# Minibinder design review: a copper(I)-binding protein

The target is a copper(I)-binding protein from Betaproteobacteria.

Target sequence: MIRAHFRHCVIIALLAATIPTAQAAEPTTVTVHDAWARATPPGIRVGGGYVTVANTGKQADRLVGASSPLAEKAEIHISETVDGMARMRHLKDGVKIPAGKEVILAPGGIHLMFLGLKQAIVKDEVVPVTLQFERAGEIDVQLRAAQIGSLKAPASTEDATHAH

Starting binder: EDEEEDKEAIQRMFELLEKIAQGSSNEELLKLFIEIYEKYKDTKHADQIEALGKFLEKLFKERKRR

The predicted pose of the binder on its target:
């Protein structure tokens, strides 16, 4: 009667003990451009930010959030005209960015609303913003502040001293 | 509740800023400001409303230069 009582010390490689959480990098198919904010009057703690989001990928994405160190909170809102009256609605579910499409956040439409600004947004300064996408993850953008009356991004012409 | 009223006040102030950018007349801006002032002057937004009033006064002076 042979009793193979040997506990074979199978040397199992411990190579997987400390694998960093490295995920395979997916190609970034979401890009952000025309990023700008409007300067605020002194003492005002609400502000607006605007971006254009392009999705060149084959899958839809969703802009689900935003944040800035200059504000207590950033939300995604839409301005609509209902019965001749302007109304604003918080887009709690974010904004769909269809595959192969571009979505424009602009005055009179979808915008970032900064709540509890810690300082005024000043013309020609930069508002750092992190945009949160369901698929693309976090994208950091720099919003260049346009004058209070601007309806569009600051000119990126060569005439501007720090434009670009 | 309080959060809903705060958001309404903030949205109305943001609306005023948008109408300034759209080039709304001094009369339209003043009417909207008065509505905001009357409704929210006795809230935590009083200081921002005062700041808006000072800004509008400056804007109206600049437009009157013509």
């Amino acid at each position: 009667m042979i009793r193979a009582h040997f506990r074979h010390c199978v040397i199992i490689a411990l190579l997987a003990a400390t694998i960093p959480t490295a995920q395979a990098a997916e190609p970034t198919t979401v890009t952000v451009h025309d990023a700008w904010a409007r300067a605020t009057p002194p003492g005002i703690r609400v502000g607006g930010g605007y971006v254009t989001v392009a999705n060149t990928g084959k899958q839809a994405d969703r802009l689900v959030g935003a944040s800035s160190p200059l504000a207590e909170k950033a939300e995604i809102h839409i301005s609509e005209t209902v019965d001749g009256m302007a109304r604003m609605r918080h887009l709690k579910d974010g904004v769909k960015i269809p595959a192969g499409k571009e979505v424009i956040l602009a005055p009179g439409g979808i915008h970032l609303m900064f709540l509890g600004l810690k300082q005024a947004i000043v013309k020609d300064e930069v508002v750092p913003v992190t945009l949160q996408f369901e698929r693309a993850g976090e994208i950091d953008v720099q919003l260049r502040a346009a004058q209070i009356g601007s309806l569009k991004a600051p000119a990126s012409t060569e005439d501007a001293t720090h434009a670009h | 509740e309080d959060e809903e009223e705060d958001k309404e006040a903030i949205q109305r102030m943001f609306e005023l800023l948008e109408k300034i950018a759209q080039g709304s007349s001094n009369e339209e801006l003043l009417k909207l400001f008065i509505e905001i002032y009357e409704k929210y002057k006795d809230t935590k937004h009083a200081d921002q409303i005062e700041a808006l009033g000072k800004f509008l006064e400056k804007l109206f002076k600049e437009r009157k230069r013509r």

All structures and binding outcomes here are predictions from modeled complexes, not measurements.

## The target's 41–45 loop and neighboring strands

Round 1 introduces Q48->N/F55->W, and predicted engagement drops sharply relative to the starting binder. In helix 3, Q48 lies against target R45 and hydrogen-bonds to its backbone, while F55 rests on target P41 and I148. The variant has no reliable pose. Asparagine may be too short or tryptophan too bulky, but the pair cannot be separated.

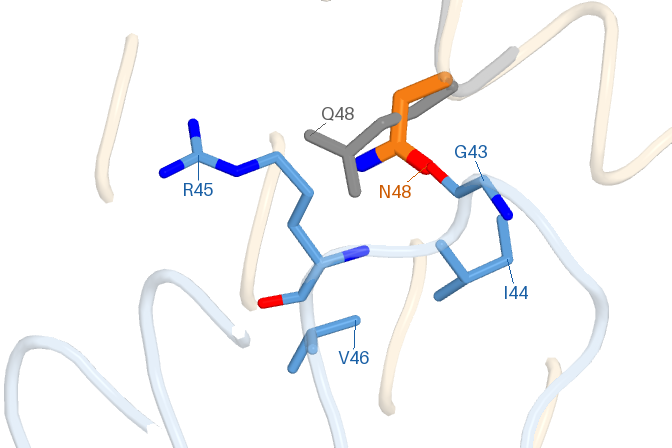
Q48->N near target G43, I44, R45 and V46, with the old side chain gray, the new one orange and target residues blue. Throughout, dashed lines are the polar contacts of just the one model drawn; the text goes by what most predictions agree on, which may be fewer bonds.

Round 2 modifies the binder through A21->G/L52->R, and its predicted affinity falls steeply. A21 in helix 1 touches target R38 and G149, and L52 in helix 3 covers target I44. Again the model cannot place the binder with confidence. Glycine can loosen a helix, and arginine puts a charge against a nonpolar partner, so either could be responsible.

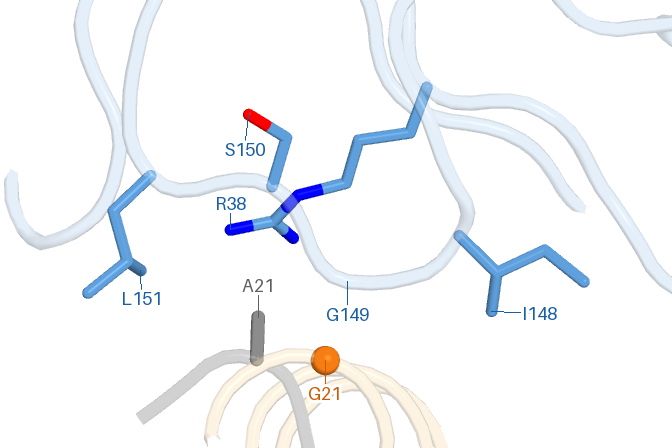
A21->G near target R38, I148, G149, S150 and L151.

In round 3, the binder bearing F14->R/A21->K is predicted to perform far below the parent sequence. F14 in helix 1 sits over target V46, G47, G48, M88, H111 and M113, where the two glycines leave room for a flat ring. No dependable pose emerges. Burying arginine there is probably costly, and K21 could also repel target R38.

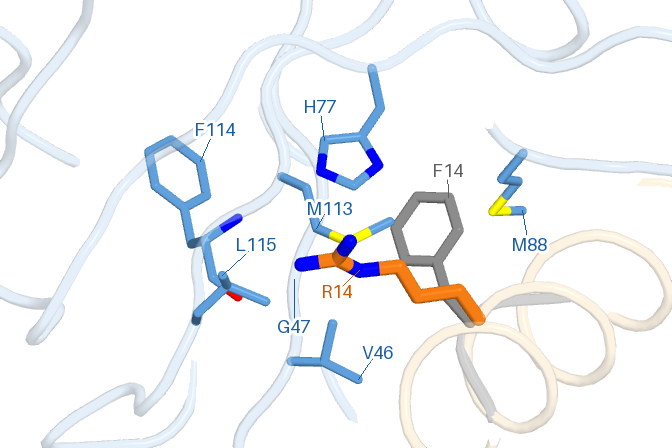
F14->R, overlaid on the parent's pose, near target V46, G47, H77, M88, M113, F114 and L115.

I10->T/A21->S, in round 4, seems unfavorable to predicted binding. T10 in helix 1 keeps isoleucine's contacts with target V46 and L115, and S21 keeps alanine's while adding a hydrogen bond to target R38. The contacts alone do not explain the decline, though both new residues are more polar and less helix-friendly.

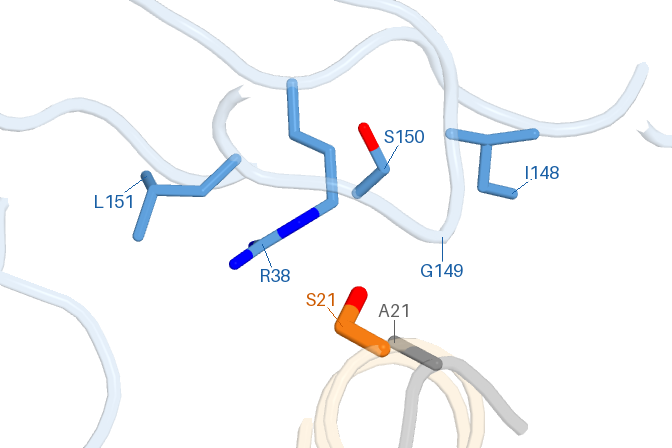
A21->S beside target R38, I148, G149, S150 and L151.

Predicted affinity after F55->Y, in round 5, stands above that of the parent sequence. Tyrosine meets target P41 and I148 just as phenylalanine does, so no new contact accounts for the gain. Its hydroxyl may suit a partly exposed site while the ring preserves the packing. Y55 is carried forward.

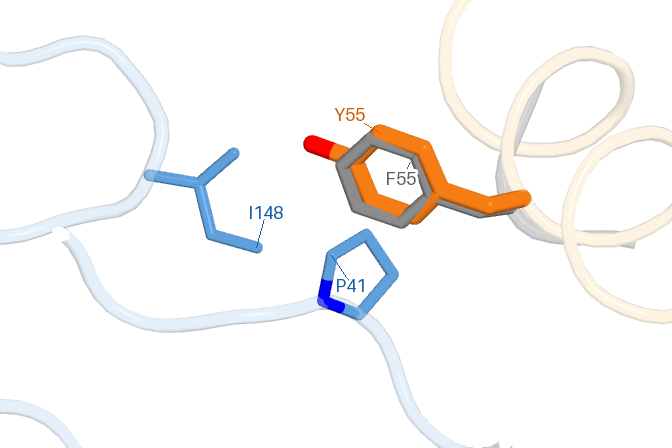
F55->Y beside target P41 and I148.

## The strand surface around target M88

In round 6, modeled binding after E15->D is about the same. Both acids only graze target A86 and M88 from helix 1, which suggests that neither contributes much. Binder A21 also loses touch with target R38, without evident cost. The parent sequence is retained.

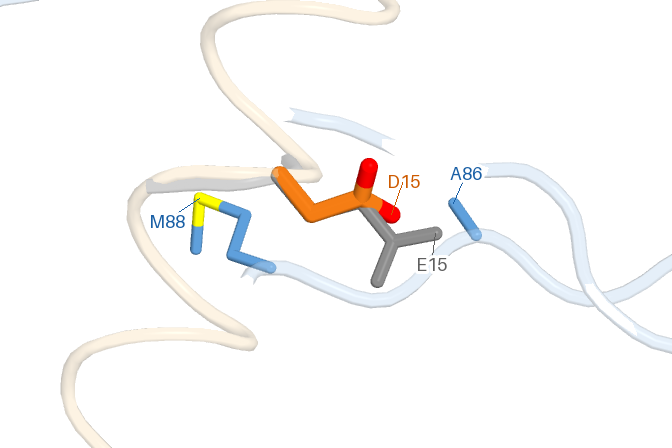
E15->D near target A86 and M88.

Round 7 combines F14->R/E15->D, and predicted engagement is greatly reduced. The ring's broad contact with the target strands gives way to a complex with no trustworthy pose. Because E15->D alone is neutral, the evidence points to F14->R, probably through lost aromatic packing and a charge that is hard to bury.

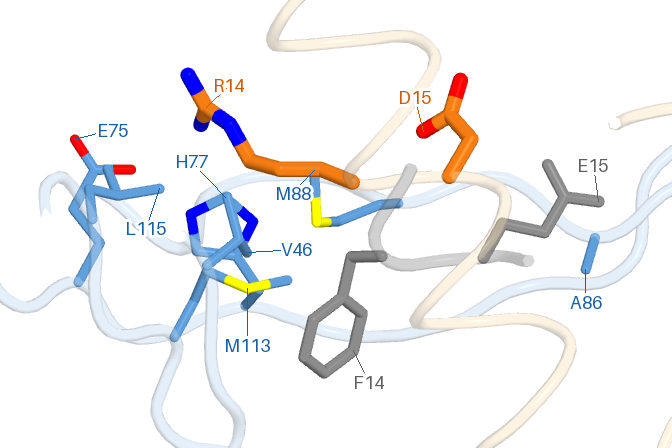
F14->R/E15->D near target V46, E75, H77, A86, M88, M113 and L115.

With Q11->R/E15->I in round 8, the binder's predicted affinity rises. R11 in helix 1 lies against target H77 and M88, as glutamine does. Where E15 only brushes the surface, I15 settles onto target A86, R87 and M88. A branched hydrocarbon plausibly suits this alanine and methionine patch better than an acid, though the gain belongs to the pair. Both mutations join the parent sequence.

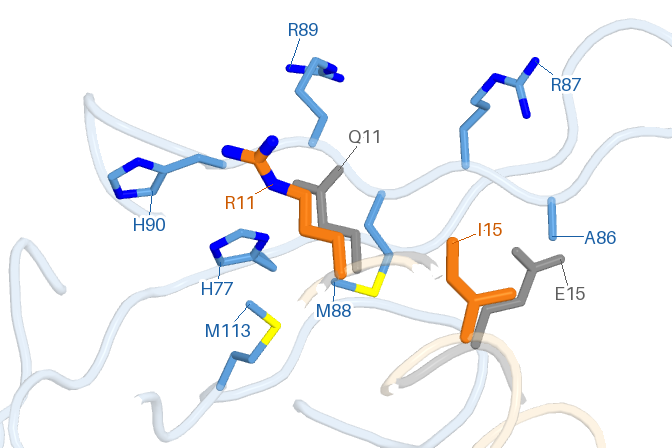
Q11->R/E15->I near target H77, A86, R87, M88, R89, H90 and M113.

## Helix 3 against target P41 and R45

The round 9 binder, bearing R12->E/Y55->H, performs like the parent sequence in the predictions. Position 12 has no lasting target contact with either charge. H55 keeps target P41 but no longer reaches I148, so a smaller ring appears tolerable, at least in this pairing. Neither mutation is kept.

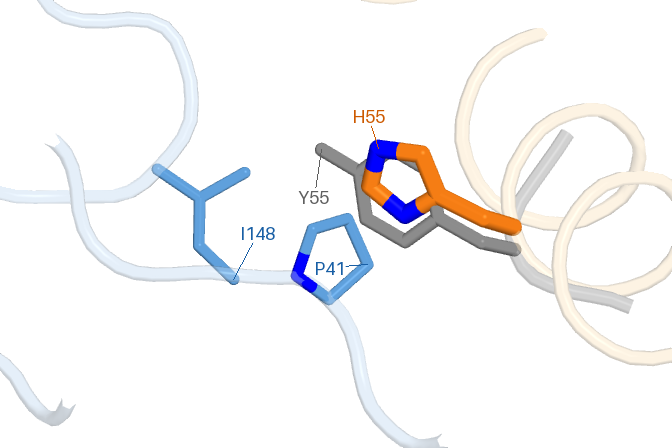
Y55->H near target P41 and I148.

In round 10, D47->E/Y55->D appears unfavorable to modeled binding. D47 in helix 3 forms a salt bridge with target R45, whereas the longer E47 finds no stable partner. D55 touches target P41 and misses I148. Histidine misses I148 too, so any harm at position 55 more likely comes from replacing a ring with a charge. The lost salt bridge may also contribute.

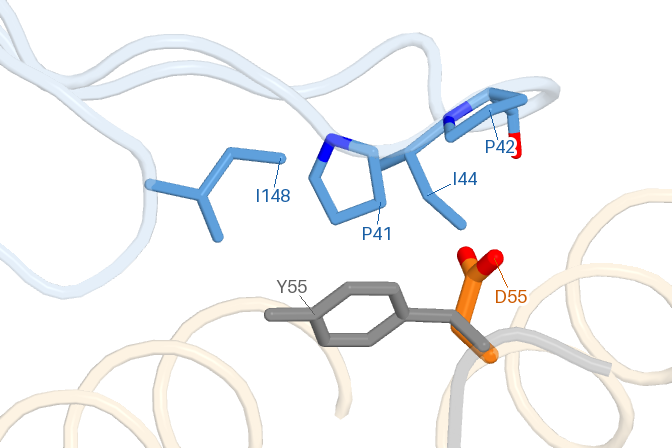
Y55->D near target P41, P42, I44 and I148.

After F14->Y/D47->W in round 11, predicted affinity stands far below that of the parent sequence. Y14 keeps all of phenylalanine's contacts and adds a hydrogen bond to target Y50. W47 trades the salt bridge for packing against target G43 and R45. The contacts do not readily explain so large a drop. Burying the hydroxyl may cost more than its bond repays, or tryptophan may crowd the loop.

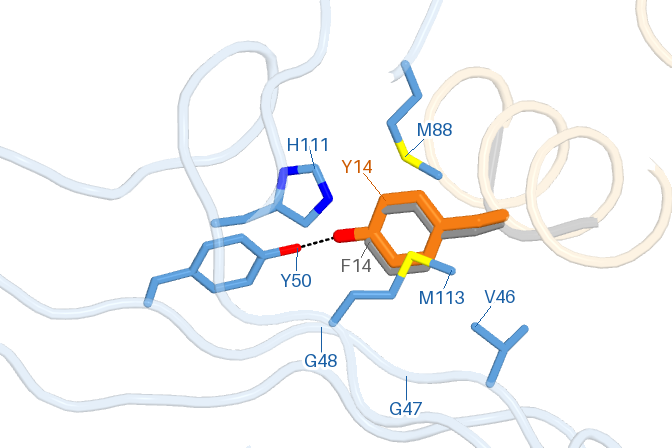
F14->Y among target V46, G47, G48, Y50, M88, H111 and M113.

## Polar contacts and the margins of the strand surface

Predicted binding after E18->L, in round 12, is weaker. E18 in helix 1 hydrogen-bonds to target S79 and the backbone of G108, while leucine offers only nonpolar contact with target P107. This single mutation suggests that the site values hydrogen-bond acceptors over added hydrophobic surface.

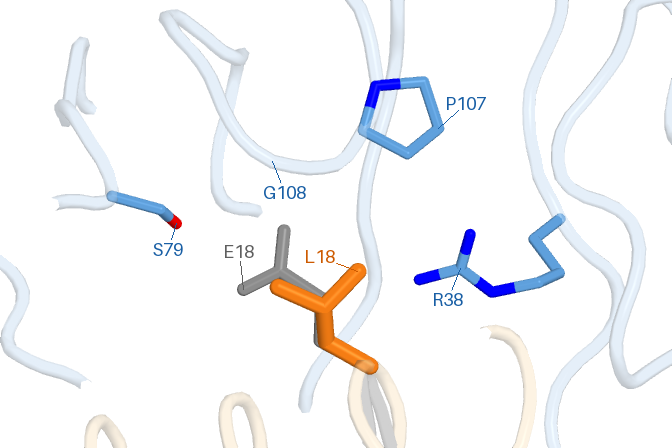
E18->L near target R38, S79, P107 and G108.

Round 13 tests R11->I/Q48->Y, and modeled engagement is reduced. I11 keeps target H77 but exchanges M88 for M113. Y48 still lies on target R45, yet the backbone hydrogen bond disappears, as does binder D47's salt bridge. Both replacements of Q48 accompany losses, consistent with a need for glutamine's reach and amide, although neither is tested alone.

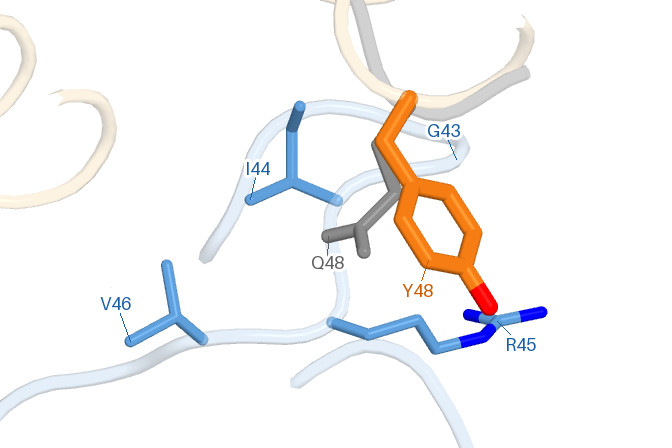
Q48->Y near target G43, I44, R45 and V46.

Round 14 changes the binder through K7->M/R66->Q, and predicted affinity rises. K7 in helix 1 forms a salt bridge with target E75 but also sits near the like-charged target K73. M7 gives up both and leans on target L115, plausibly replacing mixed electrostatics with useful nonpolar contact. The terminal position 66 makes no steady contact either way, though its effect is not isolated. Both mutations are carried forward.

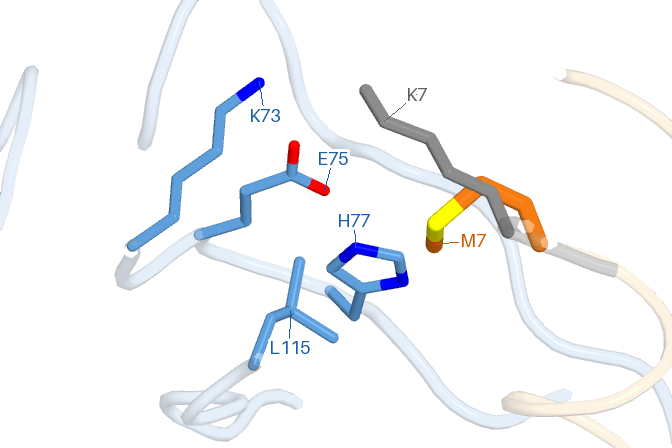
K7->M near target K73, E75, H77 and L115.

In round 15, the binder bearing K44->R is predicted to match the parent sequence. Both side chains only skim target R45 from a binder loop, and the charge is unchanged, so little effect is unsurprising. K44 stays.

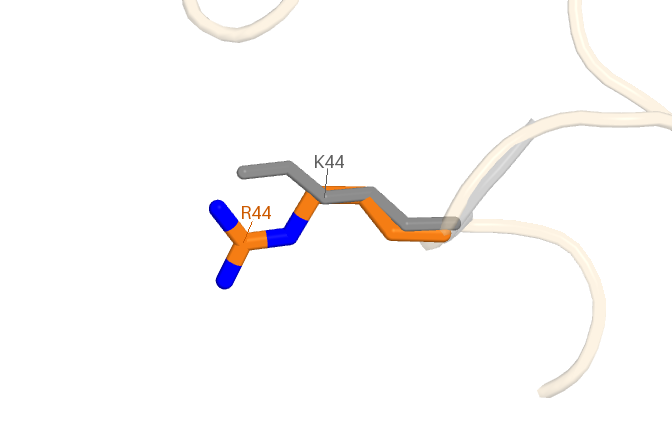
K44->R, with no target residue close enough to draw.

I10->W/F14->W, in round 16, seems inconsequential for predicted binding. W10 extends from target V46 to R45, L115 and G116, and W14 keeps phenylalanine's contacts while hydrogen-bonding to target H111. Binder M7 gains target M113, and binder E18 swaps its bond to target S79 for a salt bridge with R38. Binder D47 loses its salt bridge. The larger rings fit, but gains and losses may cancel, and the pair is not adopted.

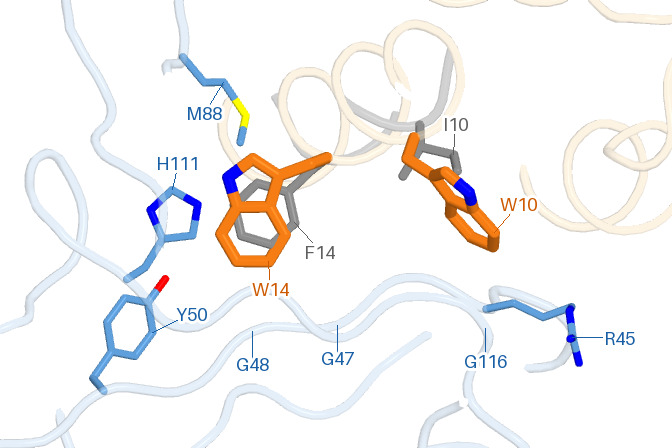
I10->W/F14->W near target R45, G47, G48, Y50, M88, H111 and G116.

## Around target V46 and the binder's other surfaces

Predicted affinity after M13->L/A46->G, in round 17, stands level with that of the parent sequence. L13 in helix 1 just reaches target V46, with which methionine has no steady contact, and position 46 in helix 3 stays clear of the target. Binder I10 picks up target M113 while binder L52 loses target I44. The parent sequence is unchanged.

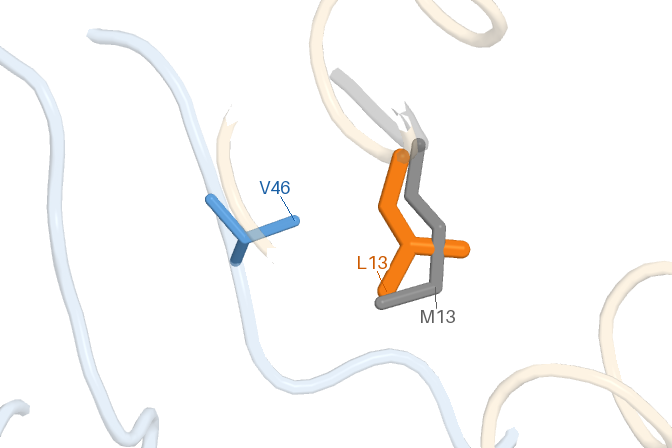
M13->L near target V46.

In round 18, modeled binding after M13->L/E50->K is essentially the same. L13 again grazes target V46, and position 50 in helix 3 makes no lasting contact with either charge. Binder D47 loses target R45 and binder L52 loses target I44, suggesting that these contacts are not indispensable. Neither mutation is carried forward.

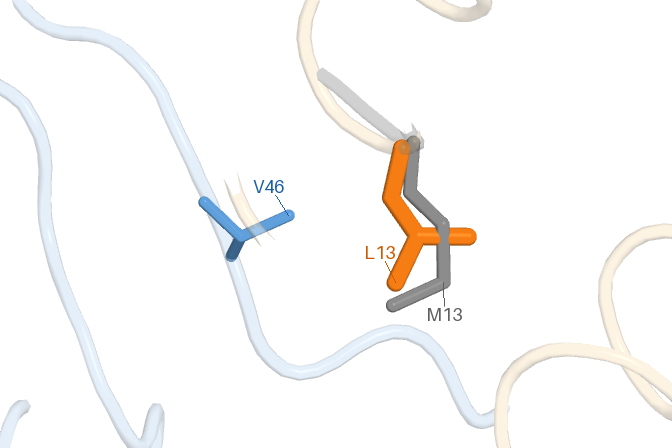
M13->L beside target V46.

Round 19 introduces I34->D, and predicted engagement is comparable to that of the parent sequence. Neither side chain has a steady target contact from helix 2, which probably explains why such a drastic chemical change matters so little. I34 is retained.

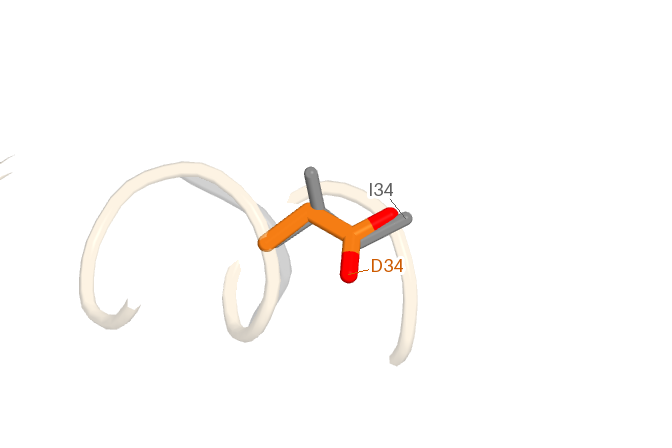
I34->D, with no target residue close enough to draw.

## What the target wants from a binder

The best design comes from round 14 and carries K7->M/Q11->R/E15->I/F55->Y/R66->Q. It has a confidently modeled interface and is predicted to bind far better than the starting binder.

Final binder: EDEEEDMEAIRRMFILLEKIAQGSSNEELLKLFIEIYEKYKDTKHADQIEALGKYLEKLFKERKRQ

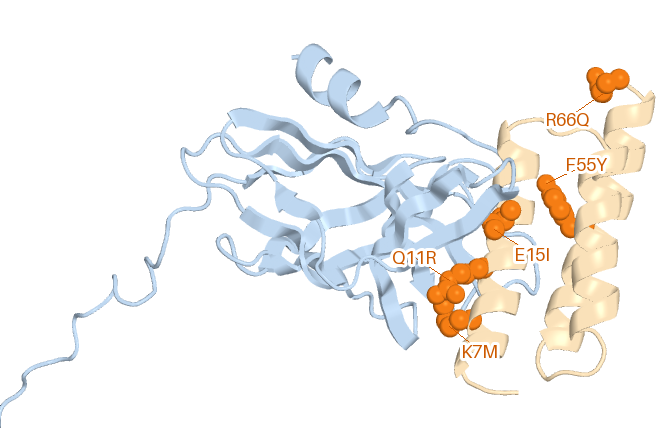
The final complex, with the target pale blue, the binder pale orange and side chains that differ from the start as orange spheres.

The predictions favor a largely nonpolar helix 1 face centered on an aromatic ring at position 14, over target V46, G47, G48, M88, H111 and M113. Phenylalanine serves well, and tryptophan is tolerated alongside W10. Around it, the best design places M7 on target L115, I10 on V46, R11 and I15 on M88, L17 on P41 and a small A21 on G149. Position 18 favors glutamate over leucine, probably for its hydrogen bonds to target S79 and G108.

On helix 3, the predictions favor tyrosine at 55 against target P41 and I148, and support keeping Q48 bonded to the backbone of target R45. Binder A51 and L52 cover target G43 and I44, and binder D47 supplies a salt bridge that can be lost without predicted penalty.

The clearest thing to avoid is arginine at 14. Y14, T10, R52, D55, W55 and replacements at 21, 47 or 48 also warrant caution, though each appears only in a losing pair. Extra contacts or hydrogen bonds do not reliably improve predicted binding, and the changes tried at binder positions 12, 13, 34, 44, 46 and 50 offer no clear gain.